The target was a DUF4879 domain-containing protein from Clostridia, and the sequence used may be just one domain of it. Its binding site lay mostly across β-strands, where tyrosines and aliphatic side chains were bordered by acidic residues.

Target sequence: MTVGSVSFAAPAAPLTDVMVYAVGSEQYGQYEYLDYDQIRTVEDHGGDPFYIVTADYGYSRQSSRIAKLNGIKLDYIGTEDIDTNGDSIVDVFLHYWDASGQTGGEFTYQATSENAPWNTYSDSIIIR

The starting design, a helical minibinder of 84 residues: QRSLREYLASLPAGASSLASFFIHIENPELLEKIVERMVARAKSPEEAEEIREAGEEAKAARPTPEQIAELLRELEEERQRRRQ

All structures and binding changes here were computed rather than measured, reflecting a model's assessment of each variant's interface. A script made replacements in the best design so far, called the incumbent, and only those that improved on it were carried forward.

## Design 1: Arg83Lys

Near the binder's C-terminus, Arg83 grazed target Thr16. The Arg83Lys variant's predicted affinity probably stayed level with the starting design's. Lysine brushed target Tyr36 instead, exchanging one marginal contact for another while keeping the charge.

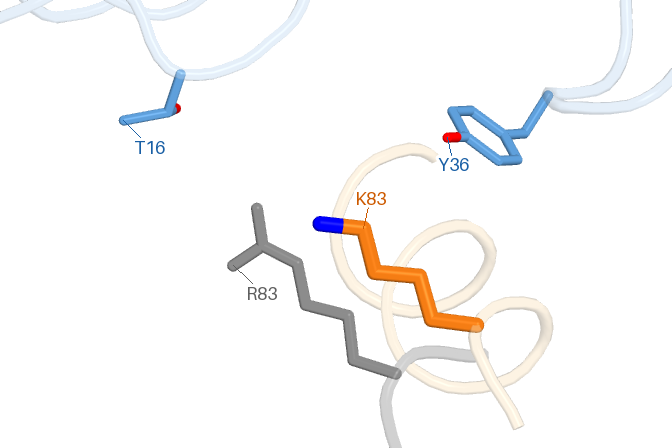
Arg83Lys near target Thr16 and Tyr36, with the old side chain gray, the new one orange and target residues blue. Throughout, dashed lines are the polar contacts of just the one model drawn; only those that persist from model to model count as bonds in the text.

## Design 2: Leu30Glu/Glu78Met/Arg83Gln

Binder Leu30, in helix 3, rested on target Ile77, Gly78 and Tyr96, while Glu78 and Arg83 skimmed target Tyr36 and Thr16, respectively. This variant was predicted to bind less favorably than the incumbent and could not be placed reliably. Putting a charge on a hydrophobic patch may have been costly, but the three effects could not be separated.

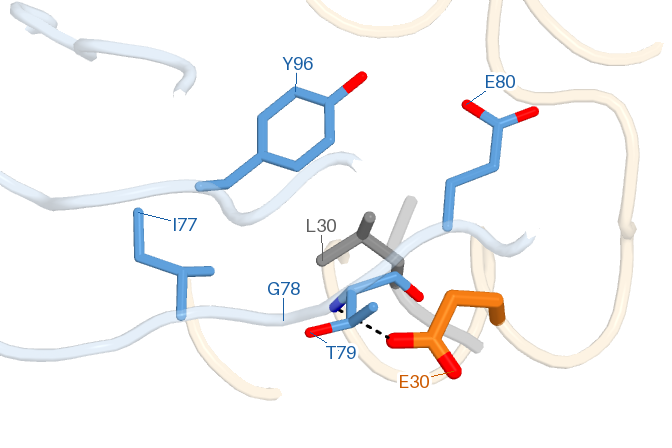
Leu30Glu with target Ile77, Gly78, Thr79, Glu80 and Tyr96.

## Design 3: Leu8Ile/Ser20Ile

Binder Leu8, in helix 1, lay against target Tyr33, and Ser20, in helix 2, hydrogen-bonded to the backbone of target Gly29. Predicted engagement of the target persisted essentially unchanged. Neither isoleucine made a lasting contact, suggesting that both original interactions were dispensable.

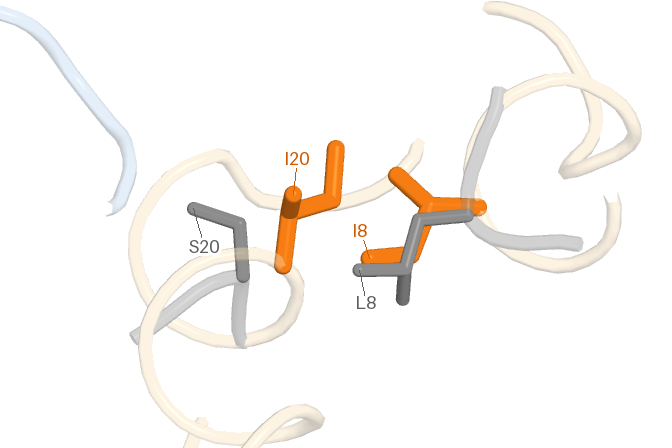
Leu8Ile/Ser20Ile, with the old binder laid onto the new pose and no target residue close enough to draw.

## Design 4: Ala69Asn

Binder Ala69, in helix 5, sat against target Thr84. According to the prediction, Ala69Asn made the binder no better or worse at holding the target. Asparagine only grazed target residues 81–83, and new contacts elsewhere, including binder Leu18 on target Pro49, brought no net benefit.

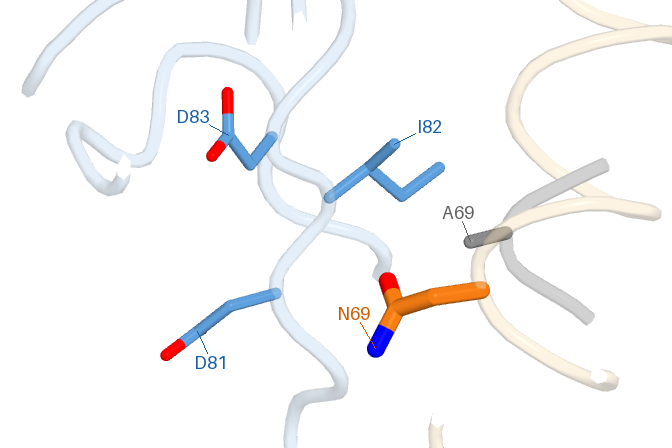
Ala69Asn near target Asp81, Ile82 and Asp83, with the old binder laid onto the new pose.

## Design 5: Glu78Phe

Binder Glu78, in helix 5, made only glancing contact with target Tyr36. The Glu78Phe variant's predicted binding was judged worse than the incumbent's. No dependable pose emerged, leaving the cause unclear, although both variants with a hydrophobic residue here had now behaved this way.

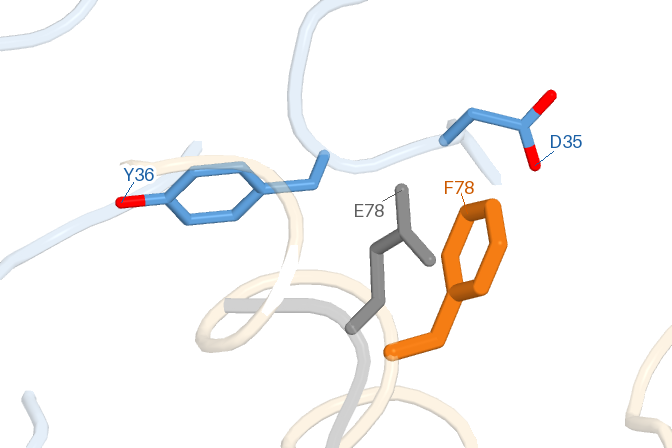
Glu78Phe near target Asp35 and Tyr36, with the variant laid onto the earlier pose.

## Design 6: His24Pro/Glu76Arg

Binder His24, in the loop after helix 2, lay on target Tyr31 and hydrogen-bonded to Tyr33. Binder Glu76, in helix 5, leaned on target Tyr57. The variant's computed affinity rose, and it became the incumbent.

Proline packed against both Tyr31 and Tyr33, arginine stayed on Tyr57, and the backbone of binder Leu72 gained a hydrogen bond to Tyr57. Proline may have stiffened the loop, and a positive charge may have suited this acidic target, but neither replacement was tested alone.

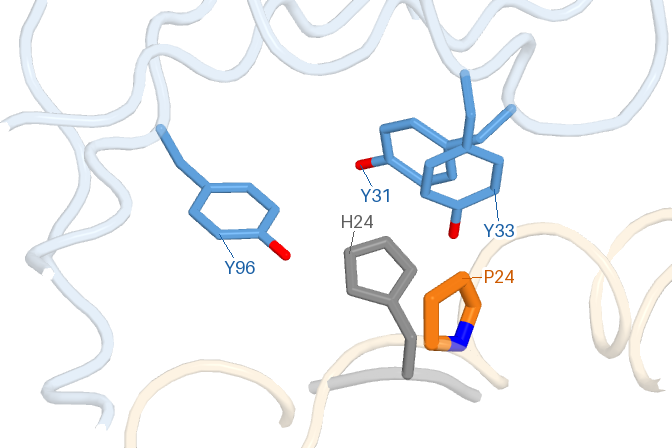
His24Pro with target Tyr31, Tyr33 and Tyr96.

## Design 7: Arg76Lys

The newly installed binder Arg76 rested on target Tyr57. In the modelled complex, Arg76Lys bound about as favorably as the incumbent. Lysine kept that contact, so either long, positive side chain seemed to serve.

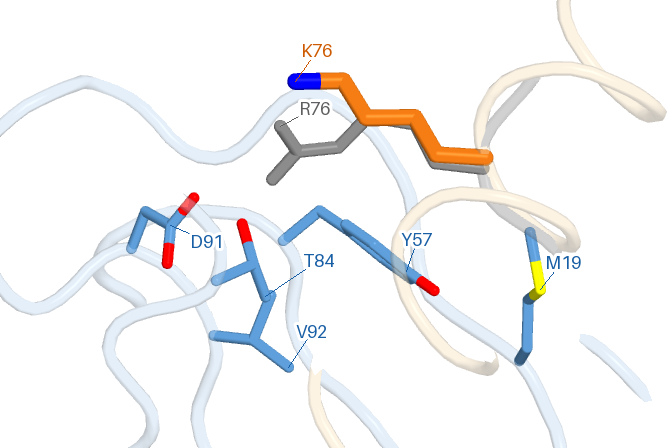
Arg76Lys among target Met19, Tyr57, Thr84, Asp91 and Val92.

## Design 8: Leu75Gly/Arg79Ser

In helix 5, binder Leu75 nestled against target Tyr21, Asp35 and Tyr36. Binder Arg79 lay on target Met19, formed salt bridges with Asp17 and Asp123, and hydrogen-bonded to the backbones of Val18 and Tyr36. With both replaced, modelled engagement waned.

The two small residues reached only Tyr36. Lost packing and lost charge pairing could each have contributed, as could glycine's tendency to loosen a helix.

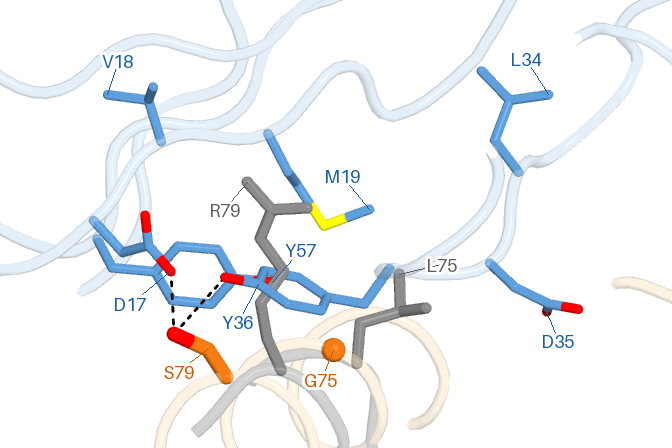
Leu75Gly/Arg79Ser with target Asp17, Val18, Met19, Leu34, Asp35, Tyr36 and Tyr57.

## Design 9: Ala69Gln/Arg83His

Binder Ala69 touched target Thr84, and in this incumbent Arg83 formed a salt bridge with target Asp17. The prediction was that Ala69Gln/Arg83His made the binder worse at holding the target. Glutamine hydrogen-bonded to the backbone of target Asp83, but histidine, shorter than arginine and usually neutral, merely brushed Asp17 and Tyr36. The missing salt bridge was a plausible but unisolated cause.

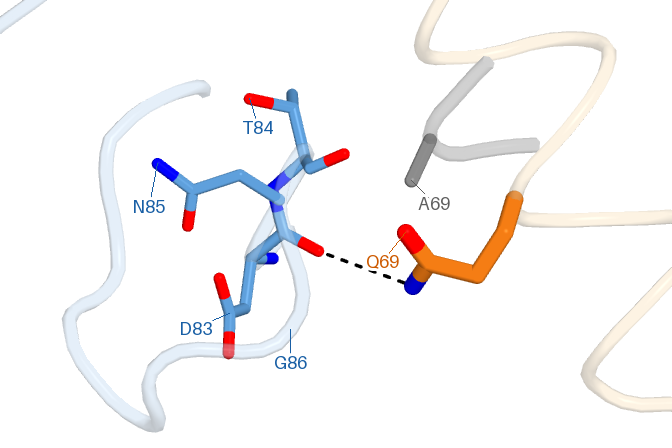
Ala69Gln beside target Asp83, Thr84, Asn85 and Gly86.

## Design 10: Ser17Gly/Leu75Ala/Arg83Lys

Binder Ser17, in helix 2, skimmed target Gly29. Binder Leu75 lay against target Tyr21, Asp35 and Tyr36, and Arg83 paired with target Asp17. The variant's predicted binding was judged far worse than the incumbent's.

Glycine and lysine preserved their predecessors' contacts, whereas alanine gave up all three of leucine's partners and reached only target Met19. Together with design 8, this suggested that position 75 needed bulk, though glycine might also have destabilized helix 2.

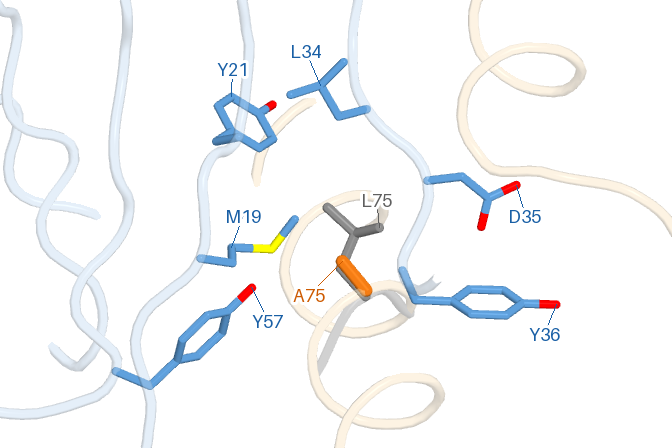
Leu75Ala with target Met19, Tyr21, Leu34, Asp35, Tyr36 and Tyr57.

## Design 11: Ile25Arg

Binder Ile25, in the loop before helix 3, packed against target Tyr96. The Ile25Arg variant's expected affinity sank below the incumbent's. Arginine left Tyr96 and made a backbone hydrogen bond to target Glu80, while binder Asn27 and Leu30 lost their hold on Glu80. Isoleucine apparently seated the loop in a way that a positive charge could not.

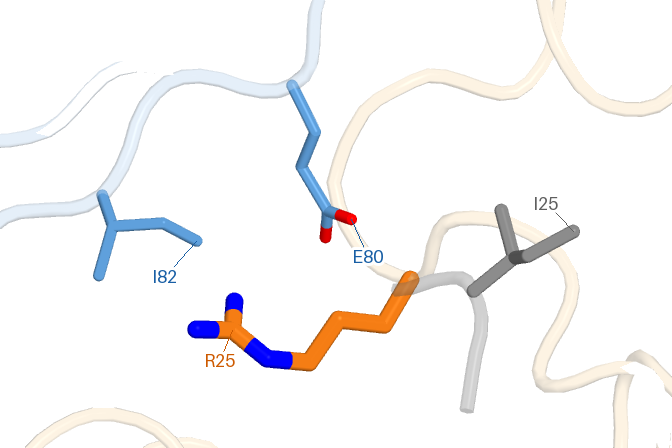
Ile25Arg near target Glu80 and Ile82, with the old binder laid onto the new pose.

## Design 12: Glu26Gln

In the same loop, the backbone of binder Glu26 hydrogen-bonded to target Glu80. In the modelled complex, Glu26Gln bound far more favorably and became the incumbent.

Glutamine kept the backbone bond, and elsewhere binder Leu71 settled onto target Tyr33. The two glutamates had lain close together in the starting complex, so the likeliest explanation was relief of charge repulsion by a neutral side chain of similar shape.

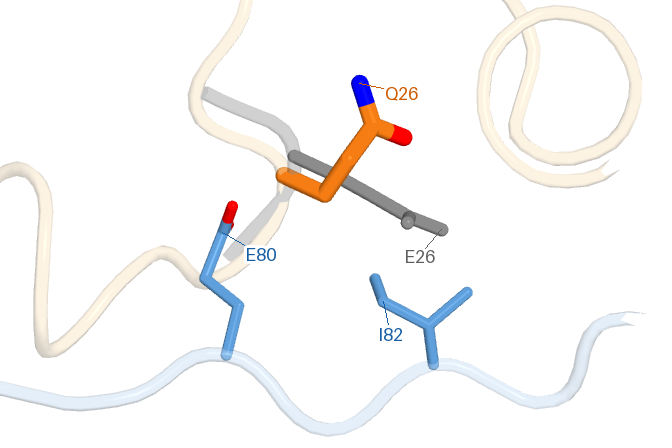
Glu26Gln beside target Glu80 and Ile82.

## Design 13: Pro12Ala/Ala60Glu

Neither binder Pro12, in the loop after helix 1, nor Ala60, in helix 4, touched the target consistently. Predicted engagement weakened when both were replaced. Ala12 reached target Gln30 and Glu60 stayed clear, but binder Leu4 and Leu71 both slipped off target Tyr33, hinting at a shift around helix 1.

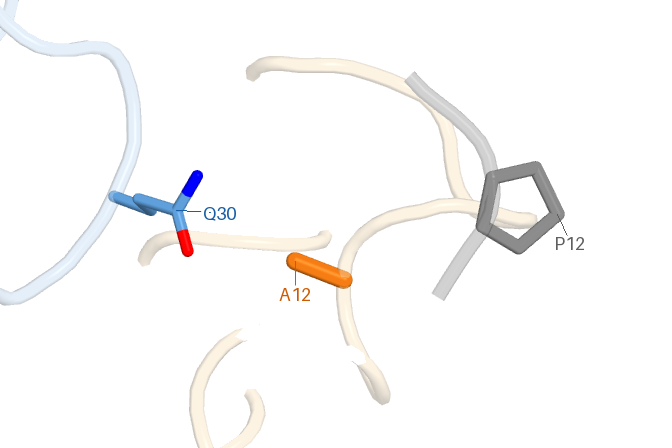
Pro12Ala near target Gln30, with the old binder laid onto the new pose.

## Design 14: Pro12Ala

Binder Pro12, which had no regular target partner, was now replaced alone. According to the prediction, Pro12Ala made the binder worse at holding the target. The same Gln30 contact appeared and the same Tyr33 contacts vanished, so this replacement sufficed for a loss. Proline's rigidity probably helped position helix 1.

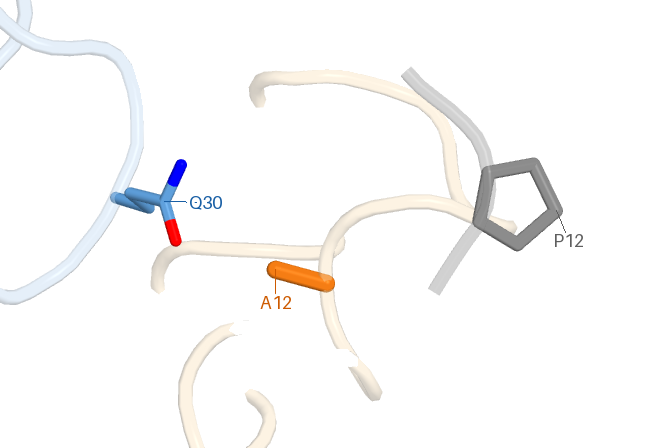
Pro12Ala as a single replacement near target Gln30, with the old binder laid onto the new pose.

## Design 15: Ile68Val

Binder Ile68, in helix 5, lightly touched target Tyr21 and Ile82. Predicted binding of Ile68Val was judged equivalent to the incumbent's. Valine brushed the same pair, so the extra carbon evidently contributed little.

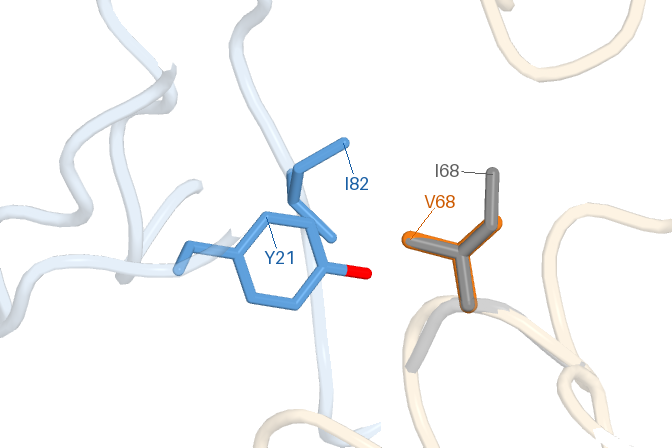
Ile68Val with target Tyr21 and Ile82.

## Design 16: Ser17Ala

Binder Ser17 lay just within reach of target Gly29. The Ser17Ala variant's computed affinity stayed about level with the incumbent's. Alanine made the same faint contact, suggesting that the hydroxyl was unnecessary.

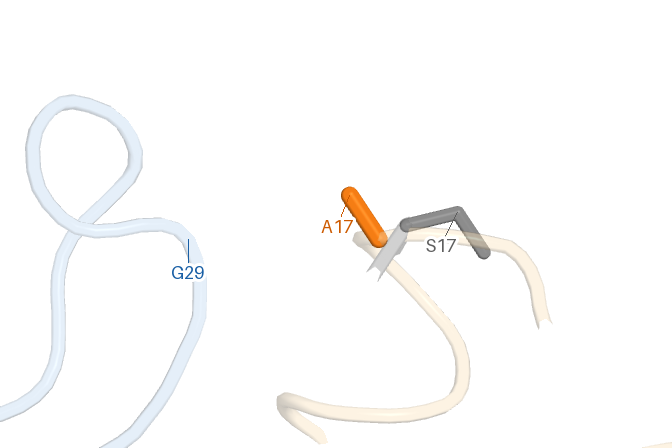
Ser17Ala beside target Gly29.

## Design 17: Ser16Tyr/Ile25Asn

Binder Ser16, in the loop before helix 2, grazed target Gly29, while Ile25 rested on target Tyr96. This variant was predicted to bind far less favorably than the incumbent.

Tyrosine only skimmed target Gly29 and Gln30, and asparagine kept just a light touch on Tyr96 and Glu80. Binder Asn27 and Leu30 again stopped packing against Glu80, as with Ile25Arg. That recurrence pointed to the loss of isoleucine, though Ser16Tyr may have shared responsibility.

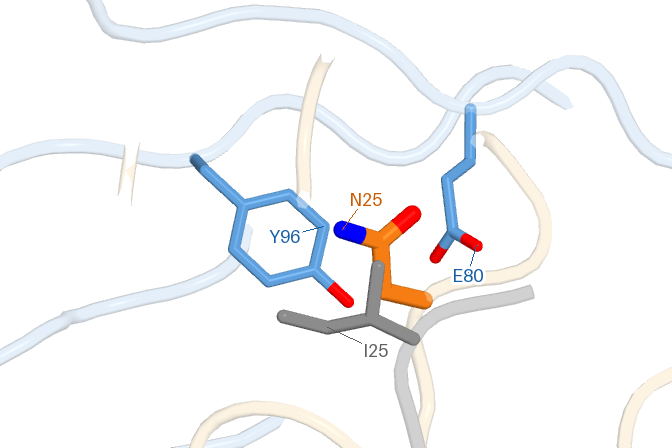
Ile25Asn with target Glu80 and Tyr96.

## Design 18: Glu53Arg/Gly55Ala/Ala61Asn

Binder Glu53, Gly55 and Ala61 all belonged to helix 4 and had no sustained target contact. With all three replaced, modelled engagement intensified, making this variant the incumbent.

The new residues also stayed off the target, so contacts did not explain the gain. Alanine may have steadied the helix, or the more positive net charge may have helped, but no replacement could be credited individually.

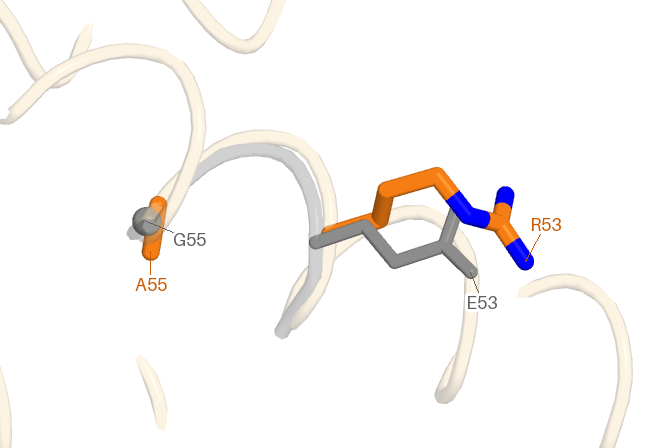
Glu53Arg and Gly55Ala, with no target residue close enough to draw.

## Design 19: Ala60Glu/Glu70Ala

Binder Ala60, in helix 4, and Glu70, in helix 5, both lacked lasting target contacts. The pair of replacements was predicted to leave the binder no better or worse at holding the target. Neither new residue reached the interface and net charge was unchanged, which may explain the indifference.

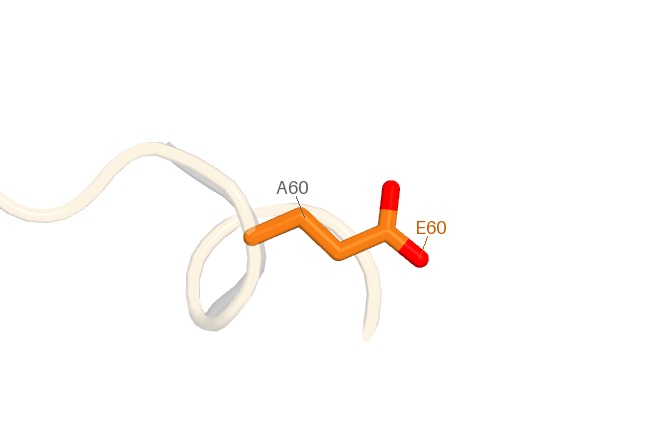
Ala60Glu, with no target residue close enough to draw.

## What the predictions favored

The best overall was design 18, which carried His24Pro/Glu26Gln/Glu53Arg/Gly55Ala/Ala61Asn/Glu76Arg. It had a confidently modelled interface and was predicted to bind far better than the starting design.

Its sequence: QRSLREYLASLPAGASSLASFFIPIQNPELLEKIVERMVARAKSPEEAEEIRRAAEEAKANRPTPEQIAELLRELREERQRRRQ

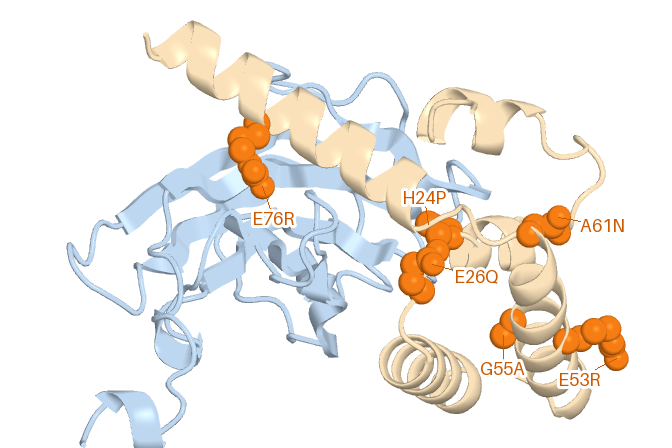
The whole final complex, with the target pale blue, the binder pale orange and side chains that differ from the start as orange spheres.

The predictions favored hydrophobic side chains over the target's tyrosines. The best supported were binder Ile25 on target Tyr96 and Leu75 on target Met19, Tyr21 and Tyr36. Binder Pro24 covered target Tyr31, and Leu30 lay on target Ile77 and Tyr96. Binder Phe21, Ile34 and Leu72 also packed extensively but were never varied.

Around these patches, the predictions favored long, positive side chains. Binder Arg79 and Arg83 paired with target Asp17, and Arg76, where lysine also served, finished paired with target Asp91. The untested binder Arg37 and Arg41 met target Asp75, Asp48 and Asp98. Beside target Glu80, neutral glutamine was strongly preferred at binder position 26.

The predictions argued against an acid at binder position 26, a polar or charged residue at 25, phenylalanine at 78 and the loss of Pro12. Less certainly, because those replacements came in groups, they disfavored small residues at 75 and 79 and an acid at 30.